# Mutating a nanobody against a Digenea lipoyl-binding domain

The target is a lipoyl-binding domain-containing protein from Digenea.

Target sequence: MEPNKVTDTGSVCVAPMAGLLRSVSVKVGDHVTDGQELCVLEAMKMHKSLHAAKAGVVKNVNCKTGDSVGEGDALIELE

Starting nanobody, numbered sequentially along the chain: QVQLQESGGGLVQAGGSLRLSCAASGNISSKLRRGWYRQAPGKEREFVAAINYLGRTEYADSVKGRFTISRDNAKNTVYLQMNSLKPEDTAVYYCASMAYRYWGQGTQVTVSS

Backbone model:
């Protein structure tokens, strides 16, 4: 069986590990640049900034400050 | 308009199987973490299973090894395969999205001994 192929070219900000969202810096409709901070994840007692992998417009924000998230959760979608 | 719709509930004998479906419609992103919760009469709603964008799964201890969650992103649909059902699994099963922003109306599962 052919696996589902992820064709994402950086359009989905994915949680790299389980943790607590300390901040979400964008909202639907925002224009972001490559490398712009989108949110901050607290994991293993450390803060990890998650950045846009490309410039784009925020299509969806699937999370908010205070949410517990799991590895592989889609947090922010760009178009 | 209904955003999450459960189906597949019913009456089944202990040891039997059921497969629940949760179809999402409208503007619900197919990338959201999706899950199943259940509520038996007189009890609080409890977590059953979840699956996220990359396909990682999580299960309540009470259902591990018996229930399997899966998703079909093309149909924006999540499934819960329930095997080896017990009377204790009797409940209304609810489909939900990430951060509990969307809930279905529920489907009754009744397991007779």
């Amino acid at each position: 069986m052919e696996p589902n192929k992820v064709t994402d070219t950086g359009s989905v900000c994915v949680a790299p590990m389980a943790g607590l969202l300390r901040s979400v810096s964008v909202k639907v409709g925002d224009h972001v640049t490559d490398g712009q901070e989108l949110c901050v994840l607290e994991a293993m007692k450390m803060h990890k900034s998650l950045h846009a992998a490309k410039a784009g417009v925020v299509k969806n924000v699937n999370c908010k400050t205070g949410d517990s998230v799991g590895e592989g959760d889609a947090l922010i979608e760009l178009e | 308009q209904v955003q999450l719709q459960e189906s597949g509930g019913g009456l089944v004998q202990a040891g039997g199987s059921l497969r629940l479906s949760c179809a999402a419609s409208g503007n619900i992103s197919s990338k959201l973490r999706r899950g199943w919760y259940r509520q038996a009469p007189g009890k609080e709603r409890e977590f059953v299973a979840a699956i996220n964008y990359l396909g990682r799964t999580e299960y309540a201890d009470s259902v591990k090894g018996r229930f399997t969650i899966s998703r079909d992103n093309a149909k924006n649909t999540v499934y819960l395969q329930m095997n080896s059902l017990k009377p204790e699994d009797t409940a209304v099963y609810y489909c939900a999205s990430m951060a509990y922003r969307y809930w279905g109306q529920g489907t009754q599962v009744t397991v007779s001994s």

All structures and binding outcomes described here come from a structure prediction model and have not been measured.

## Step 1: p.Lys31Phe, p.Asn52Ile, p.Tyr53Asp

What do two hydrophobic residues and an acid do in the binder's CDR1 and CDR2 loops?

Prediction: A large loss of predicted affinity. In the starting design, Lys31 rests against target Val12 and Glu77, Asn52 hydrogen-bonds to target Asp73 and the Glu71 backbone, and Tyr53 covers target Val12, Val14 and Ala74. The mutant cannot be placed reliably. Isoleucine cannot make asparagine's side-chain hydrogen bonds, and aspartate is probably ill suited to a hydrophobic patch.

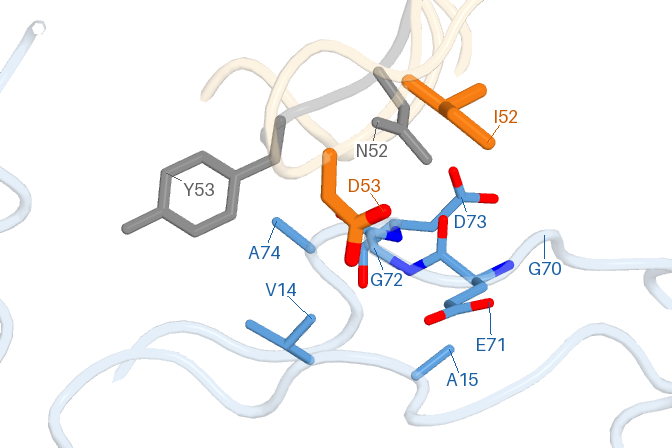
Binder p.Tyr53Asp and p.Asn52Ile overlaid on the earlier pose, with old side chains gray, new ones orange and target residues, including Val14 and Asp73, blue. These views use one predicted model apiece and draw its polar contacts as dashes; the text counts only contacts that most of the models share.

## Step 2: p.Arg56Asn

What happens when a CDR2 arginine becomes a short, neutral asparagine?

Prediction: Predicted affinity decreases, so the starting design remains the template, the best design so far. Arg56 lies along target Glu71 and forms a salt bridge with it. The mutant's pose is uncertain, but asparagine may be too short to pack there.

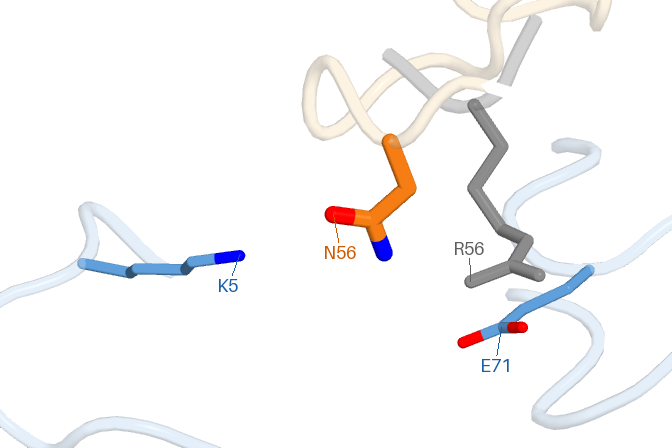
Binder p.Arg56Asn with target Lys5 and Glu71.

## Step 3: p.Leu32Gln, p.Asn52Leu, p.Arg56Glu

How does the binder fare with two polarity swaps and a charge reversal?

Prediction: Predicted binding is weaker, with no dependable pose. Template Leu32, in CDR1, touches target Asn62. The CDR2 mutations are easier to suspect: Leu52 lacks a hydrogen-bonding side chain, and Glu56 would bring negative charge toward target Glu71.

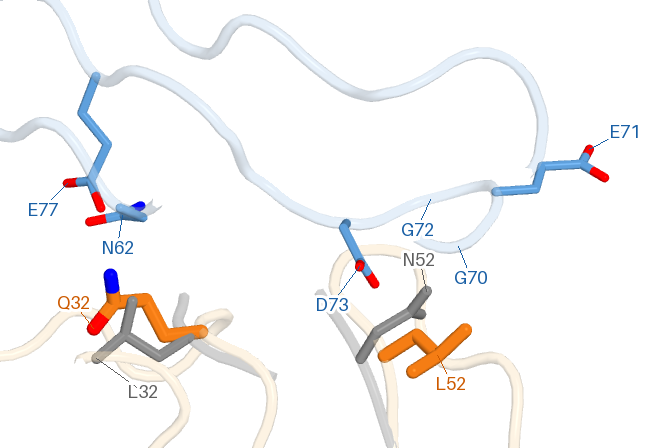
Binder p.Asn52Leu and p.Leu32Gln overlaid on the template pose, with target Asn62, Glu71 and Asp73.

## Step 4: p.Ser29Asp, p.Leu54Arg, p.Arg101Trp

What comes of one mutation in each CDR?

Prediction: Predicted affinity decreases sharply. In the template, Ser29 hydrogen-bonds to target Glu77, Leu54 sits against target Val14 and Gly72, and Arg101 has no consistent partner. The mutant's contacts are unresolved, though Asp29 could repel the target's glutamate and Arg54 would put charge beside its valine.

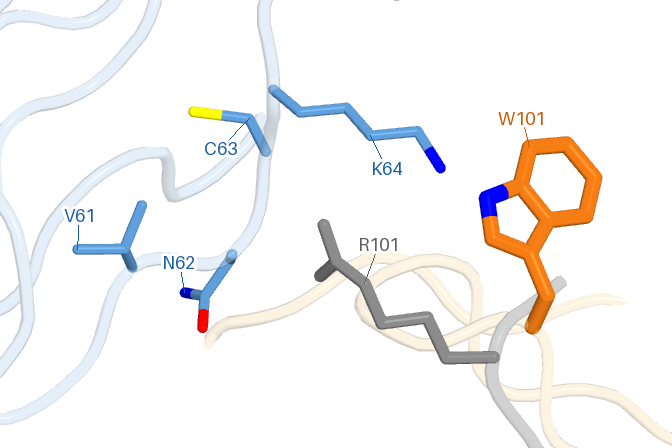
Binder p.Arg101Trp overlaid on the template pose, with target Asn62 and Lys64.

## Step 5: p.Tyr53Trp

What does a larger aromatic side chain do in CDR2?

Prediction: Predicted affinity is lower. Tyr53 fits against target Val12, Val14 and Ala74, whereas the tryptophan mutant finds no convincing placement. Both residues are aromatic, so size, shape or tyrosine's hydroxyl presumably matters.

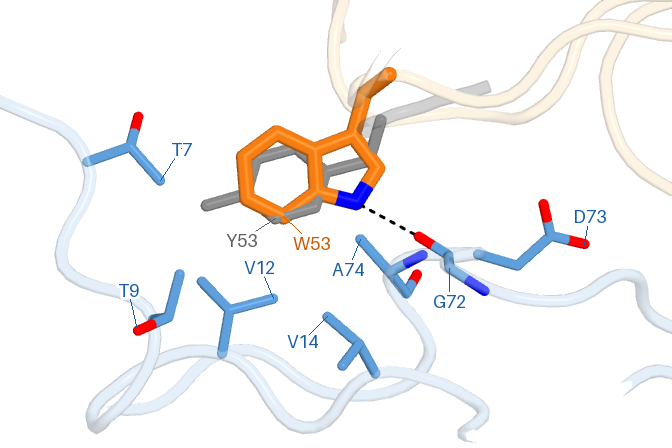
Binder p.Tyr53Trp with target Val12, Val14 and Ala74.

## Step 6: p.Leu32Ile, p.Asn52Asp, p.Leu54Gln

How much do three swaps between similarly sized residues matter?

Prediction: Predicted binding is much weaker, and the pose is undefined. Binder Asp52 would replace a hydrogen-bond donor with a negative charge beside target Asp73, while Gln54 would offer a polar group to target Val14. Their effects cannot be separated from that of Ile32.

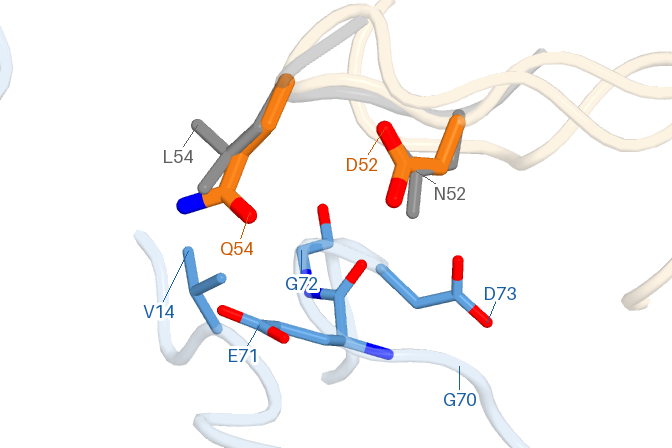
Binder p.Asn52Asp and p.Leu54Gln overlaid on the template pose, with target Val14, Gly72 and Asp73.

## Step 7: p.Leu32Arg

What happens when a CDR1 leucine becomes a long, charged arginine?

Prediction: Predicted affinity increases. Leu32 only leans on target Asn62, while Arg32 keeps that packing and adds a hydrogen bond. Arginine offers donors to the target's amide that leucine lacks, which plausibly explains the gain. This mutant becomes the template.

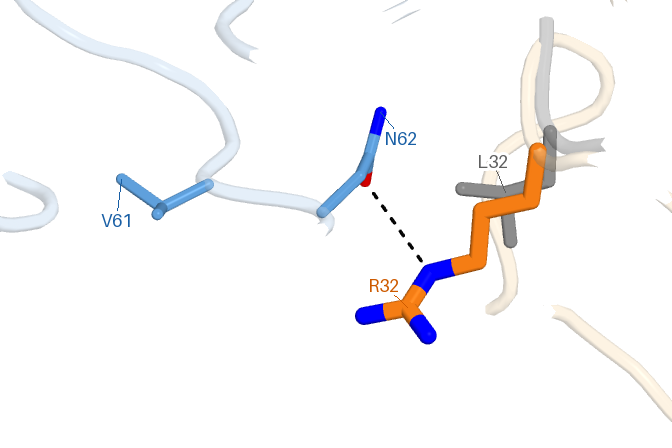
Binder p.Leu32Arg with target Val61 and Asn62.

## Step 8: p.Arg32Thr, p.Leu54Ile, p.Tyr100Glu

What follows from two beta-branched residues and an acid in CDR3?

Prediction: Predicted affinity is higher, and all three mutations enter the template. Their own contacts do not explain why. Thr32 touches target Asn62 without arginine's hydrogen bond. Ile54 still meets target Gly72, but loses leucine's backbone hydrogen bond to it and the packing against target Val14. Neither Tyr100 nor Glu100 engages the target steadily.

Elsewhere, binder Arg101 now lies against target Lys64 and forms a salt bridge with target Asp67. The gain may come from this new CDR3 contact, though no single mutation can be credited.

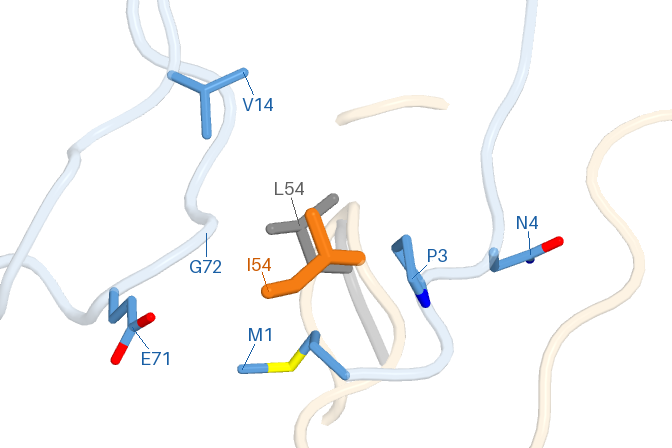
Binder p.Leu54Ile with target Val14, Glu71 and Gly72.

## Step 9: p.Ile54Trp

How does this CDR2 position respond to tryptophan?

Prediction: There is a large predicted loss. Ile54 nestles against target Gly72, while the mutant has no trustworthy pose. Packing against glycine means approaching the target's backbone closely, which may leave too little room for an indole ring.

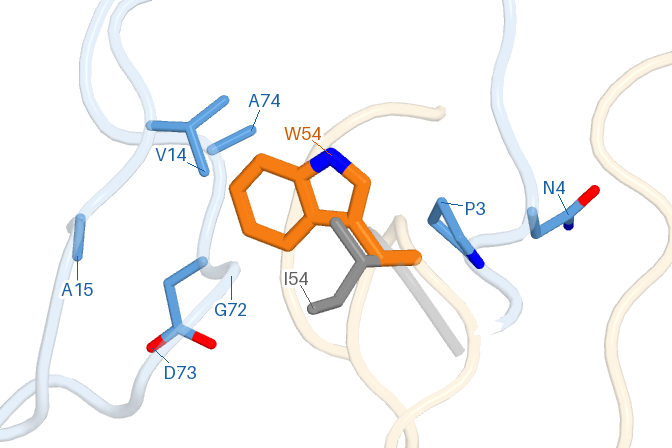
Binder p.Ile54Trp overlaid on the template pose, with target Val14 and Gly72.

## Step 10: p.Ile54Thr

And how does it respond to threonine?

Prediction: Predicted affinity is far lower. Threonine keeps isoleucine's branching but is smaller and polar, so it probably offers too little nonpolar surface to target Gly72. No reliable pose is available to confirm this.

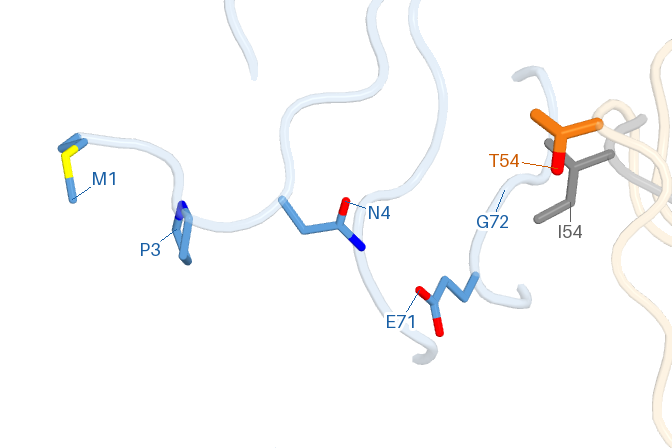
Binder p.Ile54Thr with target Glu71 and Gly72.

## Step 11: p.Ile54Leu, p.Arg56Leu, p.Met98Asn

What do two leucines in CDR2 and an asparagine in CDR3 change?

Prediction: Predicted binding is stronger, making this the new template. Leu54 recovers its contact with target Val14 and its backbone hydrogen bond to target Gly72. Leu56 gives up the salt bridge to target Glu71 but still packs against it, suggesting that positive charge is dispensable here. Met98 rested on target Asn62, which Asn98 only grazes. The restored Leu54 contacts are a plausible source of the gain, but the three mutations are not tested separately.

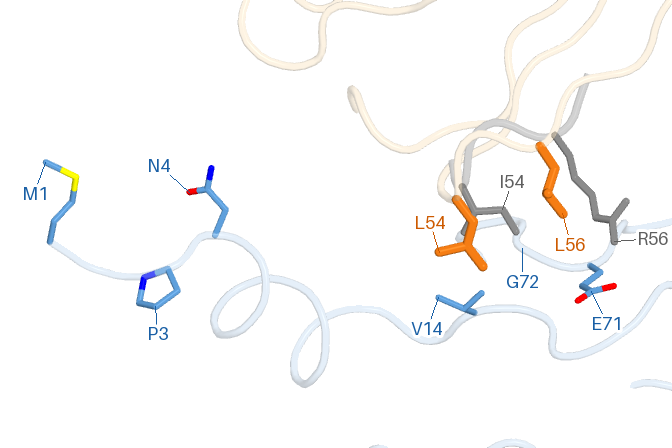
Binder p.Ile54Leu and p.Arg56Leu with target Val14, Glu71 and Gly72.

## Step 12: p.Lys31Tyr, p.Asn52Ser, p.Leu56Asn

What is the effect of a CDR1 tyrosine with two small polar residues in CDR2?

Prediction: Predicted affinity decreases steeply. In this template, Lys31 forms a salt bridge with target Glu77 that tyrosine cannot make. The mutant's placement is unclear, but Ser52 may fall short of asparagine's hydrogen-bond partners, and Asn56 may pack poorly against target Glu71.

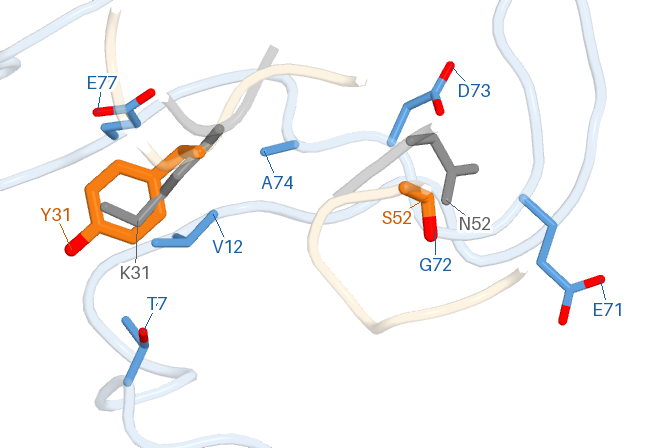
Binder p.Lys31Tyr and p.Asn52Ser with target Val12, Asp73 and Glu77.

## Step 13: p.Lys31Tyr, p.Thr32Leu, p.Leu56Asn

What if binder Tyr31 and Asn56 are instead paired with the original Leu32?

Prediction: The predicted loss is again large, with no settled pose. Binder Asn52 is intact, so this loss arises elsewhere. Both threonine and leucine at binder position 32 have packed against target Asn62, which leaves the missing Lys31 salt bridge and the polar Asn56 as likelier causes.

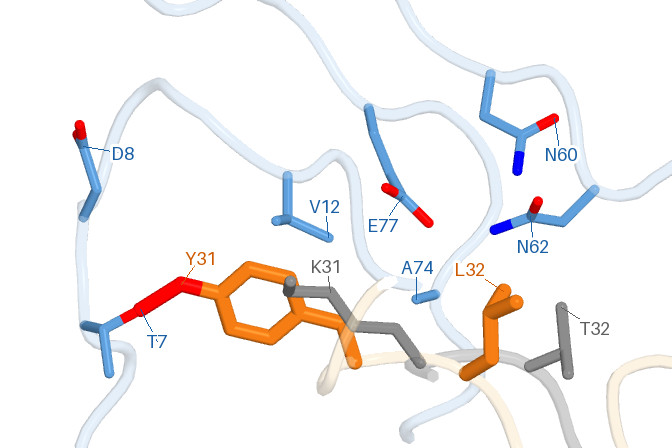
Binder p.Lys31Tyr and p.Thr32Leu with target Val12, Asn62 and Glu77.

## Step 14: p.Ser29Arg, p.Thr32Tyr, p.Arg33Trp

How does CDR1 take three large side chains?

Prediction: Predicted binding is far weaker. The template's Ser29 hydrogen-bonds to target Glu77, while its Thr32 and Arg33 touch target Asn62 and Asp73, respectively. No credible pose emerges for the mutant. Added bulk may crowd these contacts, and Trp33 removes a positive charge beside an acidic target loop.

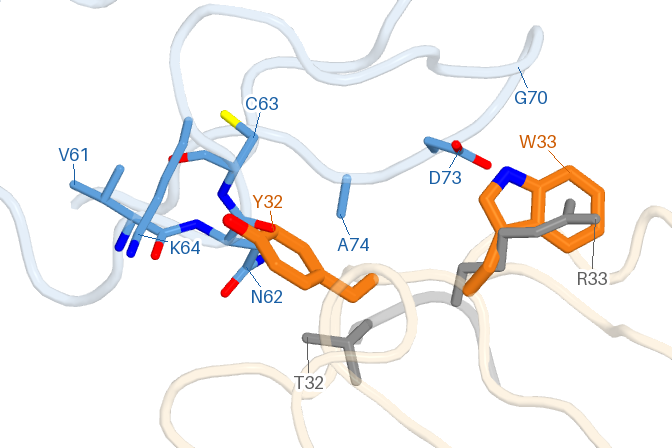
Binder p.Arg33Trp and p.Thr32Tyr overlaid on the template pose, with target Asn62 and Asp73.

## Step 15: p.Thr32Val, p.Asn52Arg, p.Leu54Ala

What results from lengthening one CDR2 side chain and trimming another, alongside a CDR1 valine?

Prediction: Predicted affinity is much lower, and the new contacts cannot be assigned. Val32 roughly preserves threonine's shape. Arg52 complements target Asp73 in charge but may be too long for asparagine's niche, and Ala54 probably cannot reach target Val14.

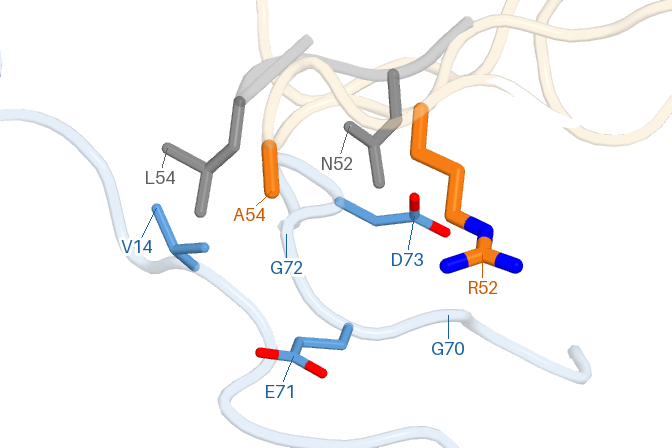
Binder p.Asn52Arg and p.Leu54Ala overlaid on the template pose, with target Val14, Gly72 and Asp73.

## Step 16: p.Arg33Phe, p.Leu54Phe, p.Asn98Asp

What do two phenylalanines and a CDR3 aspartate bring?

Prediction: They bring a large predicted loss and an uncertain pose. Phe33 removes the positive charge next to target Asp73, and Phe54 may crowd target Gly72, as suspected for tryptophan. Binder Asn98 makes little contact, though an acid there adds negative charge facing an already acidic surface.

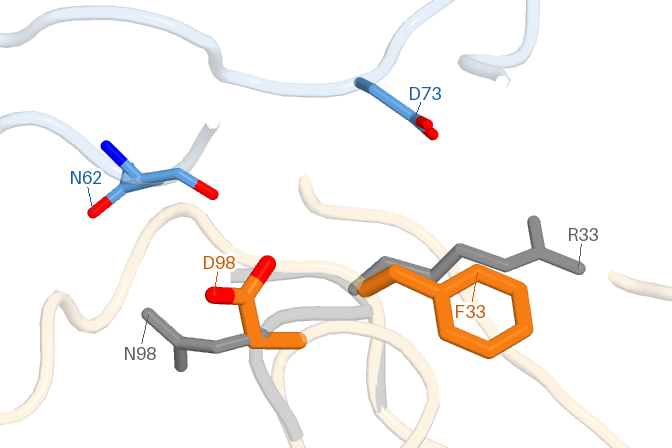
Binder p.Arg33Phe and p.Asn98Asp overlaid on the template pose, with target Asn62 and Asp73.

## Step 17: p.Lys31Tyr, p.Asn52His, p.Leu56Lys

What happens with tyrosine in CDR1 and histidine and lysine in CDR2?

Prediction: Predicted affinity decreases greatly. Lys56 could in principle pair with target Glu71, as arginine did, but no reliable pose shows this. Any benefit may be outweighed by losing the Lys31 salt bridge to target Glu77 and putting a ring where Asn52 hydrogen-bonds to the target loop.

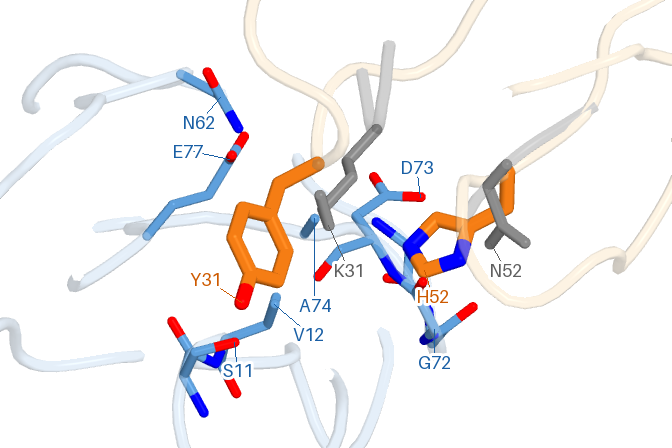
Binder p.Lys31Tyr and p.Asn52His overlaid on the template pose, with target Val12, Asp73 and Glu77.

## The final design: p.Leu32Thr, p.Arg56Leu, p.Met98Asn, p.Tyr100Glu

The template from step 11 is the best design overall. Its predicted affinity is far higher than the starting nanobody's, and its interface is modelled with moderate confidence.

Final sequence: QVQLQESGGGLVQAGGSLRLSCAASGNISSKTRRGWYRQAPGKEREFVAAINYLGLTEYADSVKGRFTISRDNAKNTVYLQMNSLKPEDTAVYYCASNAERYWGQGTQVTVSS

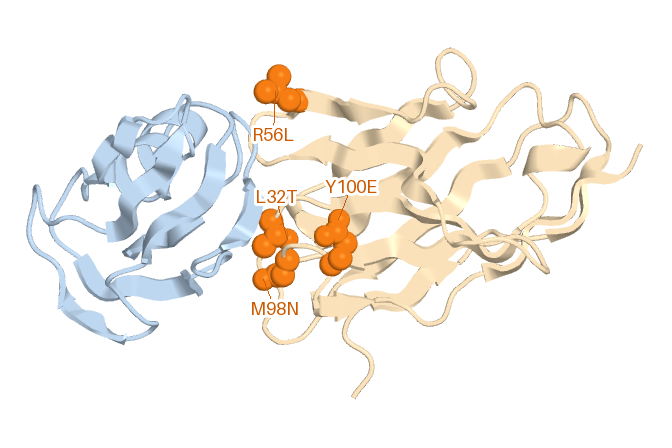
The final complex, with the target pale blue, the binder pale orange and side chains that differ from the start as orange spheres.

## What this target wants from a binder

The predictions favor a closely fitted CDR2. Binder Asn52 supplies a compact amide that hydrogen-bonds to the target's Glu71 to Asp73 loop. Every design replacing it loses predicted affinity, although always alongside other mutations. Tyr53 covers target Val12, Val14 and Ala74. Binder position 54 suits a medium-sized aliphatic residue, with leucine making fuller contact than isoleucine. Position 56 appears to need a side chain that packs against target Glu71, as leucine and arginine do.

In CDR1, they favor keeping Ser29 and Lys31 as partners for target Glu77, and Arg33 beside target Asp73, though none is tested alone. Binder position 32 is more permissive: facing target Asn62, arginine outperforms leucine, and threonine serves in the final design. In CDR3, Arg101 pairs with target Asp67 despite lying near the like-charged target Lys64.

The clearest binder choices to avoid, each a predicted loss by itself, are tryptophan at 53, tryptophan or threonine at 54, and asparagine at 56. The combined mutations also argue, less directly, against acids facing the target's acidic residues, charges on its hydrophobic patch and bulky aromatics in CDR1.